Biochemist: The target is a Rhodospirillales enzyme, the acetyltransferase for the N-terminal alanine of ribosomal protein bS18.

Target sequence: MDNEIDIDLAGPAYAFTLAALHKESASDAWEGGGFAALLAQPGVLALLAKRGGEPLGFILIRLAADEGEILHFAVRPAHRRQHLGQALLDQAMRILTARGAKRLFLEVEDTNLAAQGLYVQAGFEQAGLRPDYYGPGRPALLLAKCLES

Starting minibinder: RSRAERLREQGEFVLEEMEKARKKYLKAKREGKEGTPEFAFILEAMEYLVEIARYQINEIEKYLEENDDEELKEILEELIRFKEEFERLLREN

Co-folded model of the target and the binder:
């Protein structure tokens, strides 16, 4: 019962929870105000994974017309298993599909092999490269997935 | 997969999510949790689900204008019922 993982839609009331999860999981974490601003934008949604009320991770997405984008994706280090990340990503793709998204995009640092592995397993393919996206000499891979086929 | 199969899968998914949210809402009401952050989180989820249901209702209605599909008619009726219930509950809070 309370030992099960729940993944729920989350809005601006969760902004500081998302910021805390992001800070724990990323070297360039955003403040809570940044998440609140994003969640106030049209088409921006978050999914939060919890166990017994404890936040475990989240994925922040944006839908514009028929294109989705992953804006942020973080799982607490103690819960970094491909299963939780995969569950969040799968749910995000189902929500986006139910809202009419046909393609989903993201950027991931070229050295983040664990995240790339997750996305490749989910059927994402490289669609481009953005030099210096994360700073000098730190390019991003642009990955894309078709949600209709 | 045909368009009808995709619409059935998407509609059933939305119904499942709405049923889960409804259960959380009712449990929170029984426990007297109005005014708590937990209750506000449930209401936010319900708001998003209303918008998702609205999109699905529109897509299924478009399909049914030119096609006869009894399973989609049933899913449509359930989606409308949930959306209207959620809209009522949201107005009350």
């Amino acid at each position: 019962m309370d030992n099960e993982i729940d993944i729920d839609l989350a809005g601006p009331a969760y902004a500081f929870t998302l910021a805390a999860l992001h800070k724990e999981s990323a070297s360039d974490a955003w403040e809570g105000g940044g998440f609140a601003a994003l969640l106030a934008q049209p088409g921006v949604l978050a999914l939060l994974a919890k166990r017994g009320g404890e936040p475990l991770g989240f994925i922040l997405i944006r839908l514009a017309a028929d294109e989705g984008e992953i804006l942020h994706f973080a799982v607490r280090p103690a819960h970094r298993r491909q299963h939780l990340g995969q569950a969040l990503l799968d749910q995000a793709m189902r929500i986006l599909t139910a809202r009419g998204a046909k393609r989903l995009f993201l950027e991931v640092e070229d050295t983040n092999l664990a995240a790339q592995g997750l996305y490749v397993q989910a059927g994402f393919e490289q669609a481009g490269l953005r030099p210096d996206y994360y700073g000098p000499g730190r390019p991003a891979l642009l990955l894309a997935k078709c949600l209709e086929s | 997969r045909s368009r009808a199969e995709r619409l059935r899968e998407q509609g059933e998914f939305v119904l499942e999510e709405m049923e889960k949210a409804r259960k959380k809402y009712l449990k929170a009401k029984r426990e007297g949790k109005e005014g708590t952050p937990e209750f506000a989180f449930i209401l936010e989820a319900m708001e998003y689900l209303v918008e998702i249901a609205r999109y699905q209702i529109n897509e299924i209605e478009k399909y049914l204008e030119e096609n006869d599909d009894e399973e989609l008619k049933e899913i449509l009726e359930e989606l409308i019922r949930f959306k209207e219930e959620f809209e009522r509950l949201l107005r009350e809070n």

Where do they meet?

Structural biologist: The site spans a strand and loop from target Asp6 to Tyr14, neighbouring strands, and a helix from Gln91 to Arg99. The binder's first two helices lie across it. All structures and binding outcomes here are predicted rather than measured.

Biochemist: Each variant alters the best binder so far, our baseline. What about p.Phe41Trp, p.Glu44Ile, p.Tyr48Asn and p.Tyr55Gln, all in helix 2?

Structural biologist: They are predicted to weaken binding greatly, leaving no reliable placement. In the baseline, Phe41 rests on target Ala13 and Tyr14, Glu44 hydrogen-bonds to the target backbone at Gly11 and Ala13, Tyr48 covers target Leu9, Gly11 and Leu45, and Tyr55 meets target Ala98 to Gly100. Isoleucine cannot make those hydrogen bonds, though no single substitution can be blamed.

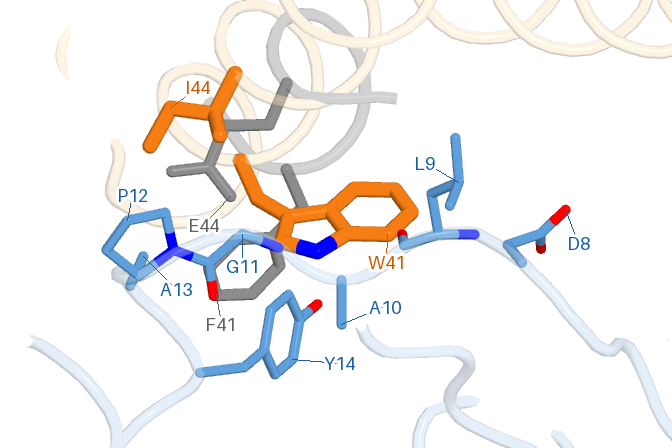
Substitutions p.Phe41Trp and p.Glu44Ile beside target Asp8 to Tyr14, with old side chains gray, new ones orange and target residues blue. Throughout, dashed lines are the polar contacts of just the one model drawn; a bond that most other predictions lack is treated as absent in the text.

Biochemist: And p.Pro37Leu, p.Phe41Gln and p.Tyr48Ile?

Structural biologist: This variant comes out far behind in the prediction. Binder Pro37 has no lasting contact to lose, while the other two substitutions remove aromatic rings from the interface. With the docking uncertain, the cause stays open.

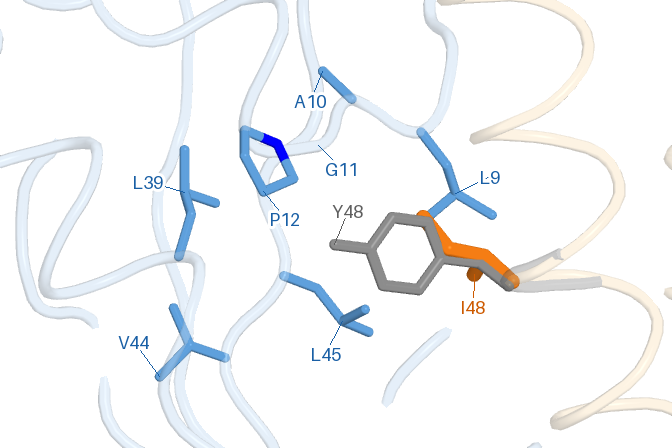
Substitution p.Tyr48Ile near target Leu9 and Leu45, with the variant overlaid on the baseline pose.

Biochemist: What do p.Glu17Ile and p.Ile52Asn do?

Structural biologist: The predicted effect is strongly negative, with no settled pose. In helix 1, binder Glu17 hydrogen-bonds to target Gln91, which isoleucine cannot do. In helix 2, Ile52 nestles against target Ile95, Ala98 and Arg99, a largely nonpolar contact that probably suits asparagine poorly.

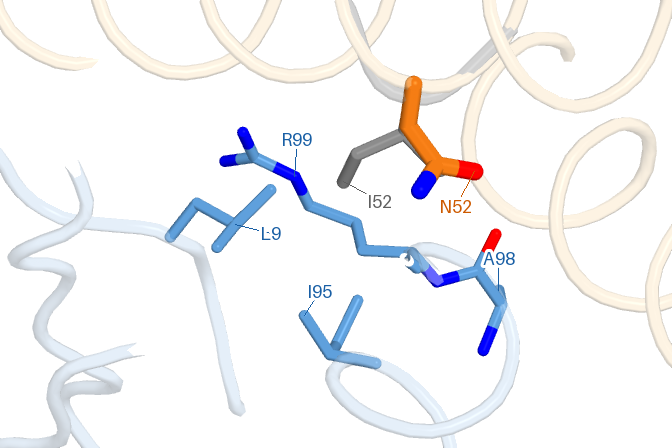
Substitution p.Ile52Asn near target Ile95, Ala98 and Arg99, overlaid on the baseline pose.

Biochemist: How about p.Lys27Arg, p.Phe41Tyr, p.Tyr48Asn and p.Gln56Arg?

Structural biologist: That is expected to be a much weaker binder, and its position is unresolved. Binder Lys27 makes no regular contact, and residue 41 only gains a hydroxyl. Asn48 would offer the target's leucines little nonpolar surface, and Arg56 may not reproduce the glutamine's hydrogen bond to the backbone of target Ala98.

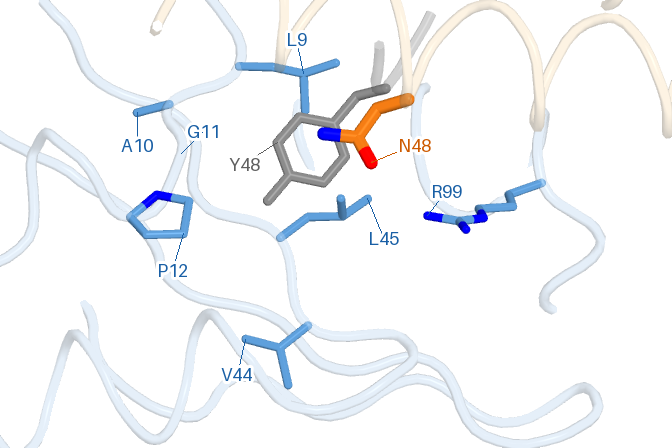
Substitution p.Tyr48Asn beside target Leu9, Gly11 and Leu45.

Biochemist: What happens with p.Gln10Glu, p.Glu17Leu, p.Ala45Ile and p.Ile52Pro?

Structural biologist: Binding is predicted to weaken sharply, and no convincing complex forms. In the baseline, Gln10 leans on target Thr97 and Ala45 grazes target Leu9. Leu17 cannot keep the hydrogen bond to target Gln91, and proline, lacking a backbone NH, could distort helix 2 where it meets the target helix.

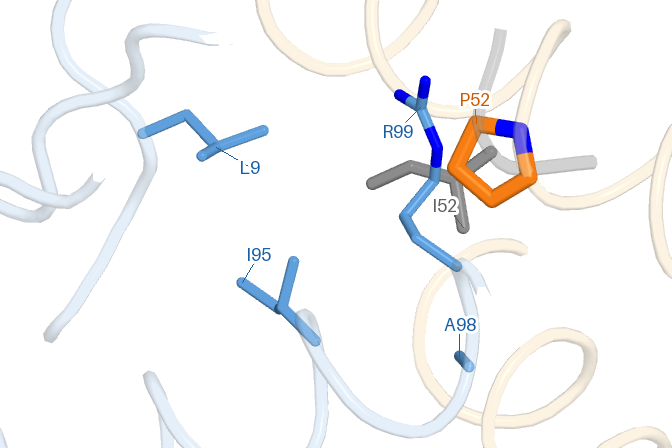
Substitution p.Ile52Pro facing target Ile95, Ala98 and Arg99.

Biochemist: And p.Glu17Asp with p.Phe41Trp?

Structural biologist: The pair falls far behind in the prediction, with no dependable pose. Aspartate keeps the charge but may be too short to reach target Gln91, while tryptophan may crowd target Ala13 and Tyr14.

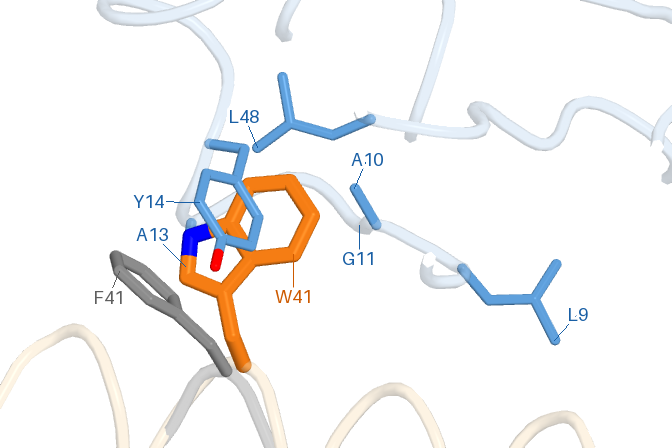
Substitution p.Phe41Trp near target Ala13 and Tyr14, overlaid on the baseline pose.

Biochemist: What about p.Lys24Arg, p.Tyr48Gln and p.Tyr55Met?

Structural biologist: The predicted effect is large and negative, and the binder's placement is unclear. Its Lys24, in helix 1, forms salt bridges with target Asp6 and Asp8, which arginine could in principle retain. Both tyrosines lose their rings, and polar Gln48 seems a poor partner for the target's leucines.

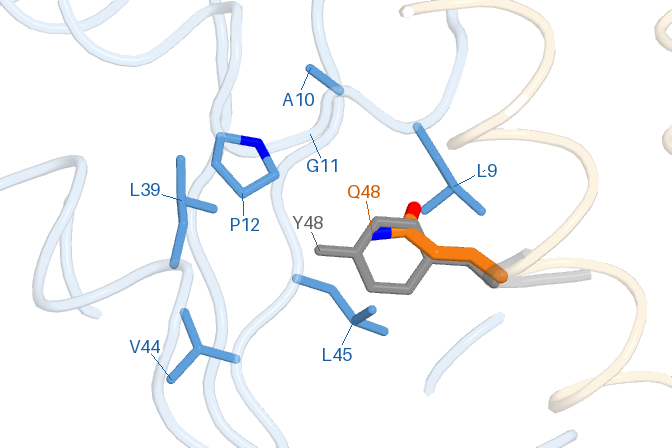
Substitution p.Tyr48Gln beside target Leu9 and Leu45.

Biochemist: How do p.Arg6Glu, p.Glu17Phe, p.Lys24Arg and p.Glu44His fare?

Structural biologist: They are predicted to weaken binding greatly. Binder residue 6 only skims the target before and after. Phe17 trades the hydrogen bond to target Gln91 for packing against target Asp8 and Ile95. Arg24 keeps both salt bridges but lies near the like charge of target Lys50. His44 merely brushes the target loop, losing the backbone hydrogen bonds. Binder Lys20 gains bonds to target Asp6 and the Ile7 backbone, apparently too little compensation.

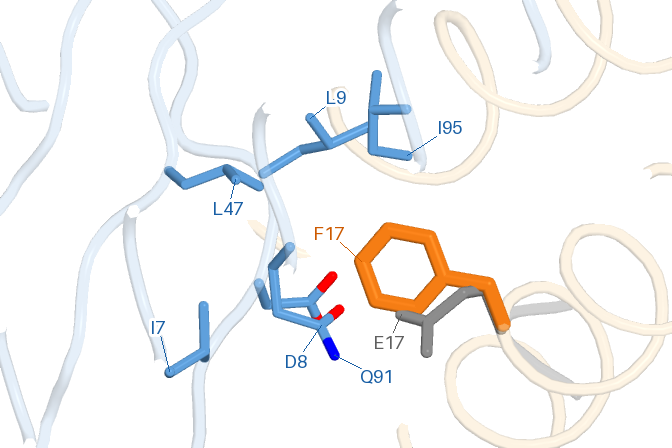
Substitution p.Glu17Phe among target Asp8, Gln91 and Ile95.

Biochemist: And p.Tyr48Trp with p.Tyr55Arg?

Structural biologist: This is expected to be a far weaker binder, lacking a trustworthy pose. Tryptophan may be too bulky over target Leu9 and Leu45, and Arg55 would bring positive charge to where the tyrosine touches target Arg99.

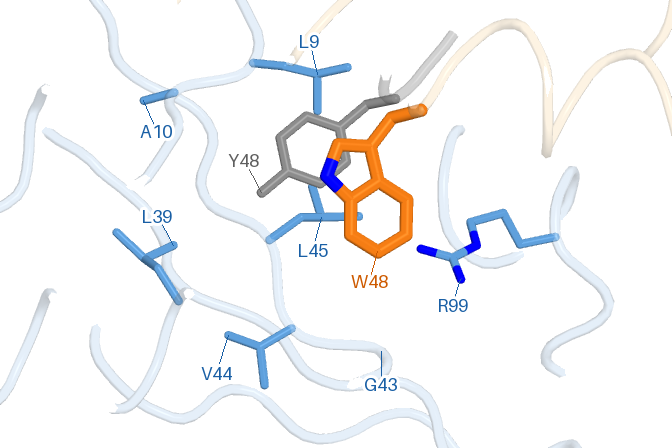
Substitution p.Tyr48Trp near target Leu9, Leu45 and Arg99.

Biochemist: What about p.Lys29Val, p.Phe41Gln and p.Tyr48Ile?

Structural biologist: They are predicted to strengthen binding, and all three enter the baseline. Binder residue 29, in helix 1, stays off the interface. Gln41 keeps contact with target Tyr14 but lets go of Ala13. Ile48 leaves target Gly11 and still meets Leu9 and Leu45, a natural match for an aliphatic side chain. Binder Lys20 gains a salt bridge to target Asp6. The same substitutions at 41 and 48 fared badly alongside p.Pro37Leu, so context matters in a way these contacts don't explain.

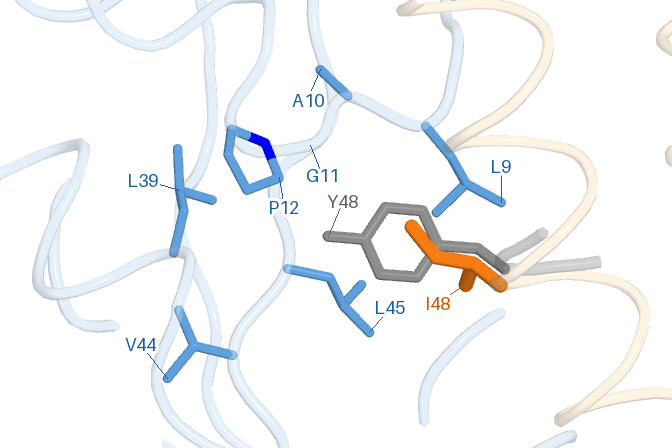
Substitution p.Tyr48Ile beside target Leu9, Gly11 and Leu45.

Biochemist: From there, what do p.Glu12Arg and p.Lys20Arg do in helix 1?

Structural biologist: The variant comes out far behind in the prediction, without a well-defined complex. Binder Glu12 has no persistent target partner, but baseline Lys20 pairs with target Asp6 and Asp8 and hydrogen-bonds to the Ile7 backbone. Arginine's broader tip may fit there poorly, although the charge reversal at 12 could also contribute.

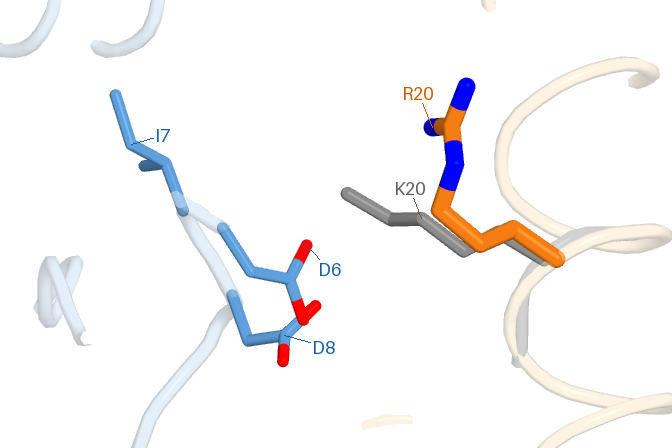
Substitution p.Lys20Arg near target Asp6, Ile7 and Asp8, overlaid on the baseline pose.

Biochemist: And p.Phe13Tyr, p.Pro37Thr, p.Ala45Pro and p.Ile52Leu?

Structural biologist: The predicted effect is heavily negative, and the docking is ambiguous. Binder Phe13, in helix 1, lies against target Gln91, Arg94 and Ile95, where a hydroxyl might not fit. Pro45 could kink helix 2 where alanine now rests on target Leu9, and Leu52 would reshape the contact with the target helix. Position 37 has no stable contact to give up.

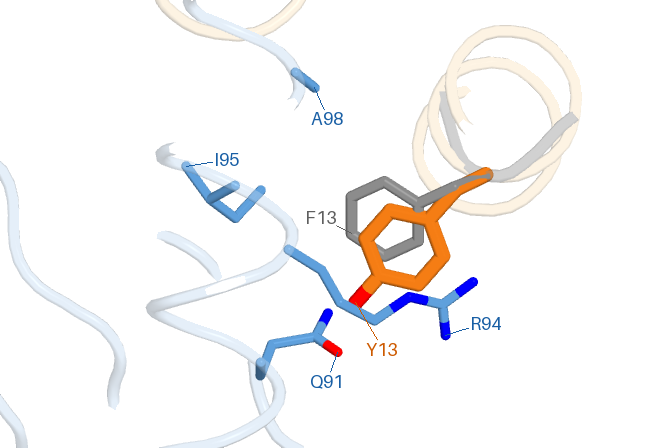
Substitution p.Phe13Tyr near target Gln91, Arg94 and Ile95, overlaid on the baseline pose.

Biochemist: How about p.Glu19Asp, p.Lys20Arg and p.Gln41Tyr?

Structural biologist: Expect a much weaker binder. Its residue 19 remains out of contact, Arg20 keeps none of the lysine's bonds, and Tyr41 loses touch with target Tyr14. Binder Glu44 also drops its hydrogen bond to target Gly11. Both variants carrying Arg20 fare badly, which hints that lysine fits better without isolating the effect.

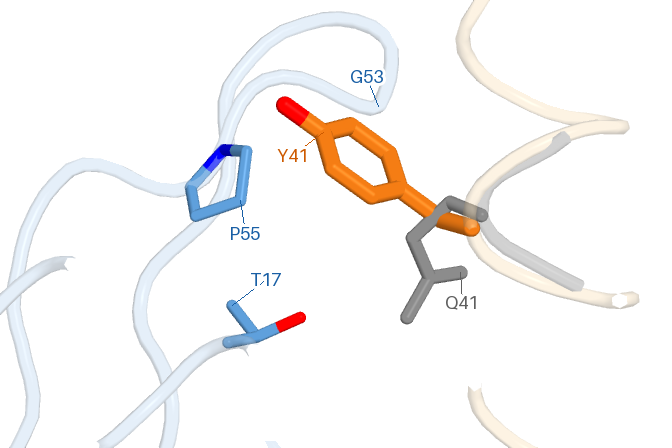
Substitution p.Gln41Tyr with target Thr17, Gly53 and Pro55, the baseline binder overlaid on the variant's pose.

Biochemist: What happens with p.Arg6Glu and p.Leu26Glu?

Structural biologist: This variant comes out ahead in the prediction and becomes the baseline. Both positions are in helix 1: residue 6 grazes target Ser149 before and after, and residue 26 stays clear of the target. Binder Lys20 even loses its salt bridge to target Asp6, so the contacts don't account for the gain.

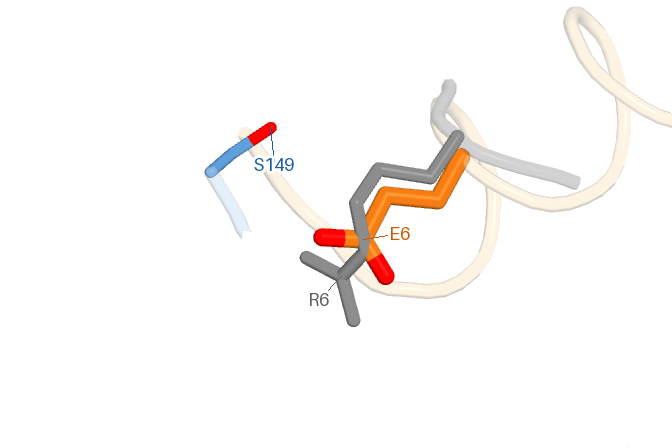
Substitution p.Arg6Glu beside target Ser149.

Biochemist: And p.Gln10Asn, p.Pro37Leu, p.Glu51Asp and p.Glu65Lys?

Structural biologist: They are predicted to strengthen binding, and all four are kept. Binder residue 10 shifts from target Thr97 to Ala98, which binder Phe13 now also touches and Tyr55 leaves. In helix 2, Leu37 reaches target Ala13 and Tyr14, and Asp51 forms a salt bridge with target Arg99, where neither predecessor held a contact. Binder residue 65 remains outside the interface. The added nonpolar contact and charge pair plausibly help, and Leu37 is evidently not harmful in every setting.

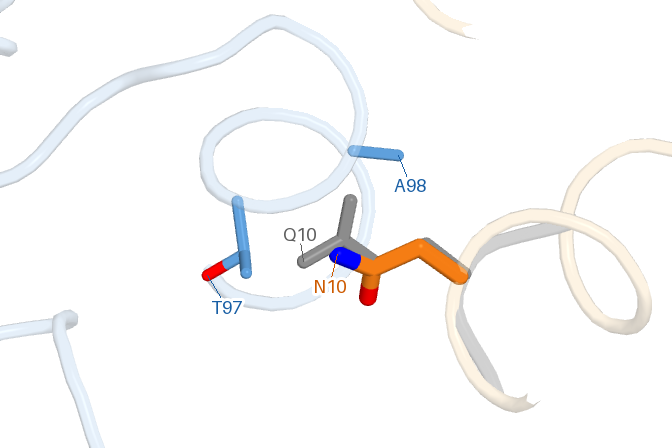
Substitution p.Gln10Asn beside target Thr97 and Ala98.

Biochemist: Which design is best overall?

Structural biologist: That one, which is expected to be a far stronger binder than the start and has a confidently modelled interface.

Final sequence: RSRAEELRENGEFVLEEMEKARKKYEKAVREGKEGTLEFAQILEAMEILVDIARYQINEIEKYLKENDDEELKEILEELIRFKEEFERLLREN

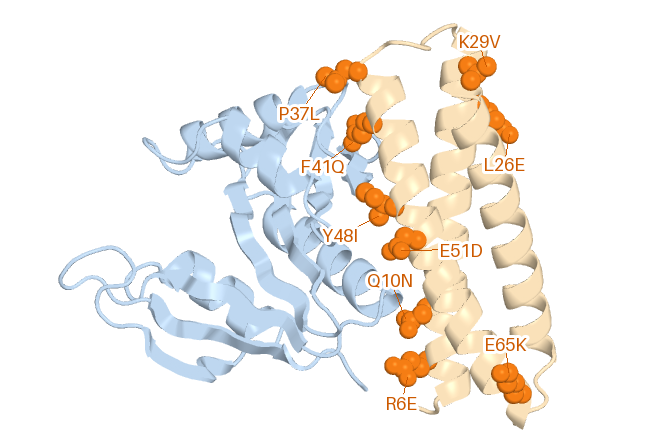
The final complex, with the target pale blue, the binder pale orange and side chains that differ from the start as orange spheres.

Biochemist: So what does this target want from a binder?

Structural biologist: The predictions favor a nonpolar centre: binder Phe13 and Ile52 against the target helix around Ile95 and Ala98, and Ala45, Ile48 and Leu49 around target Leu9. At the edges, binder Leu37 covers target Ala13 and Tyr14, and Tyr55 rests on target Arg99 and Gly100.

Around that centre they favor matched polar groups. Binder Lys24 pairs with target Asp6 and Asp8, and binder Asp51 with target Arg99. Binder Glu17 hydrogen-bonds to target Gln91, and Gln41 to target Lys50 and the Leu9 backbone. Binder Lys20, Glu44 and Gln56 also grip the target backbone.

They disfavor prolines within helix 2, polar residues or tryptophan at binder position 48, arginine at 20, and replacing Glu17, Glu44 or Ile52. Since every variant combines substitutions, these remain inferences about individual positions.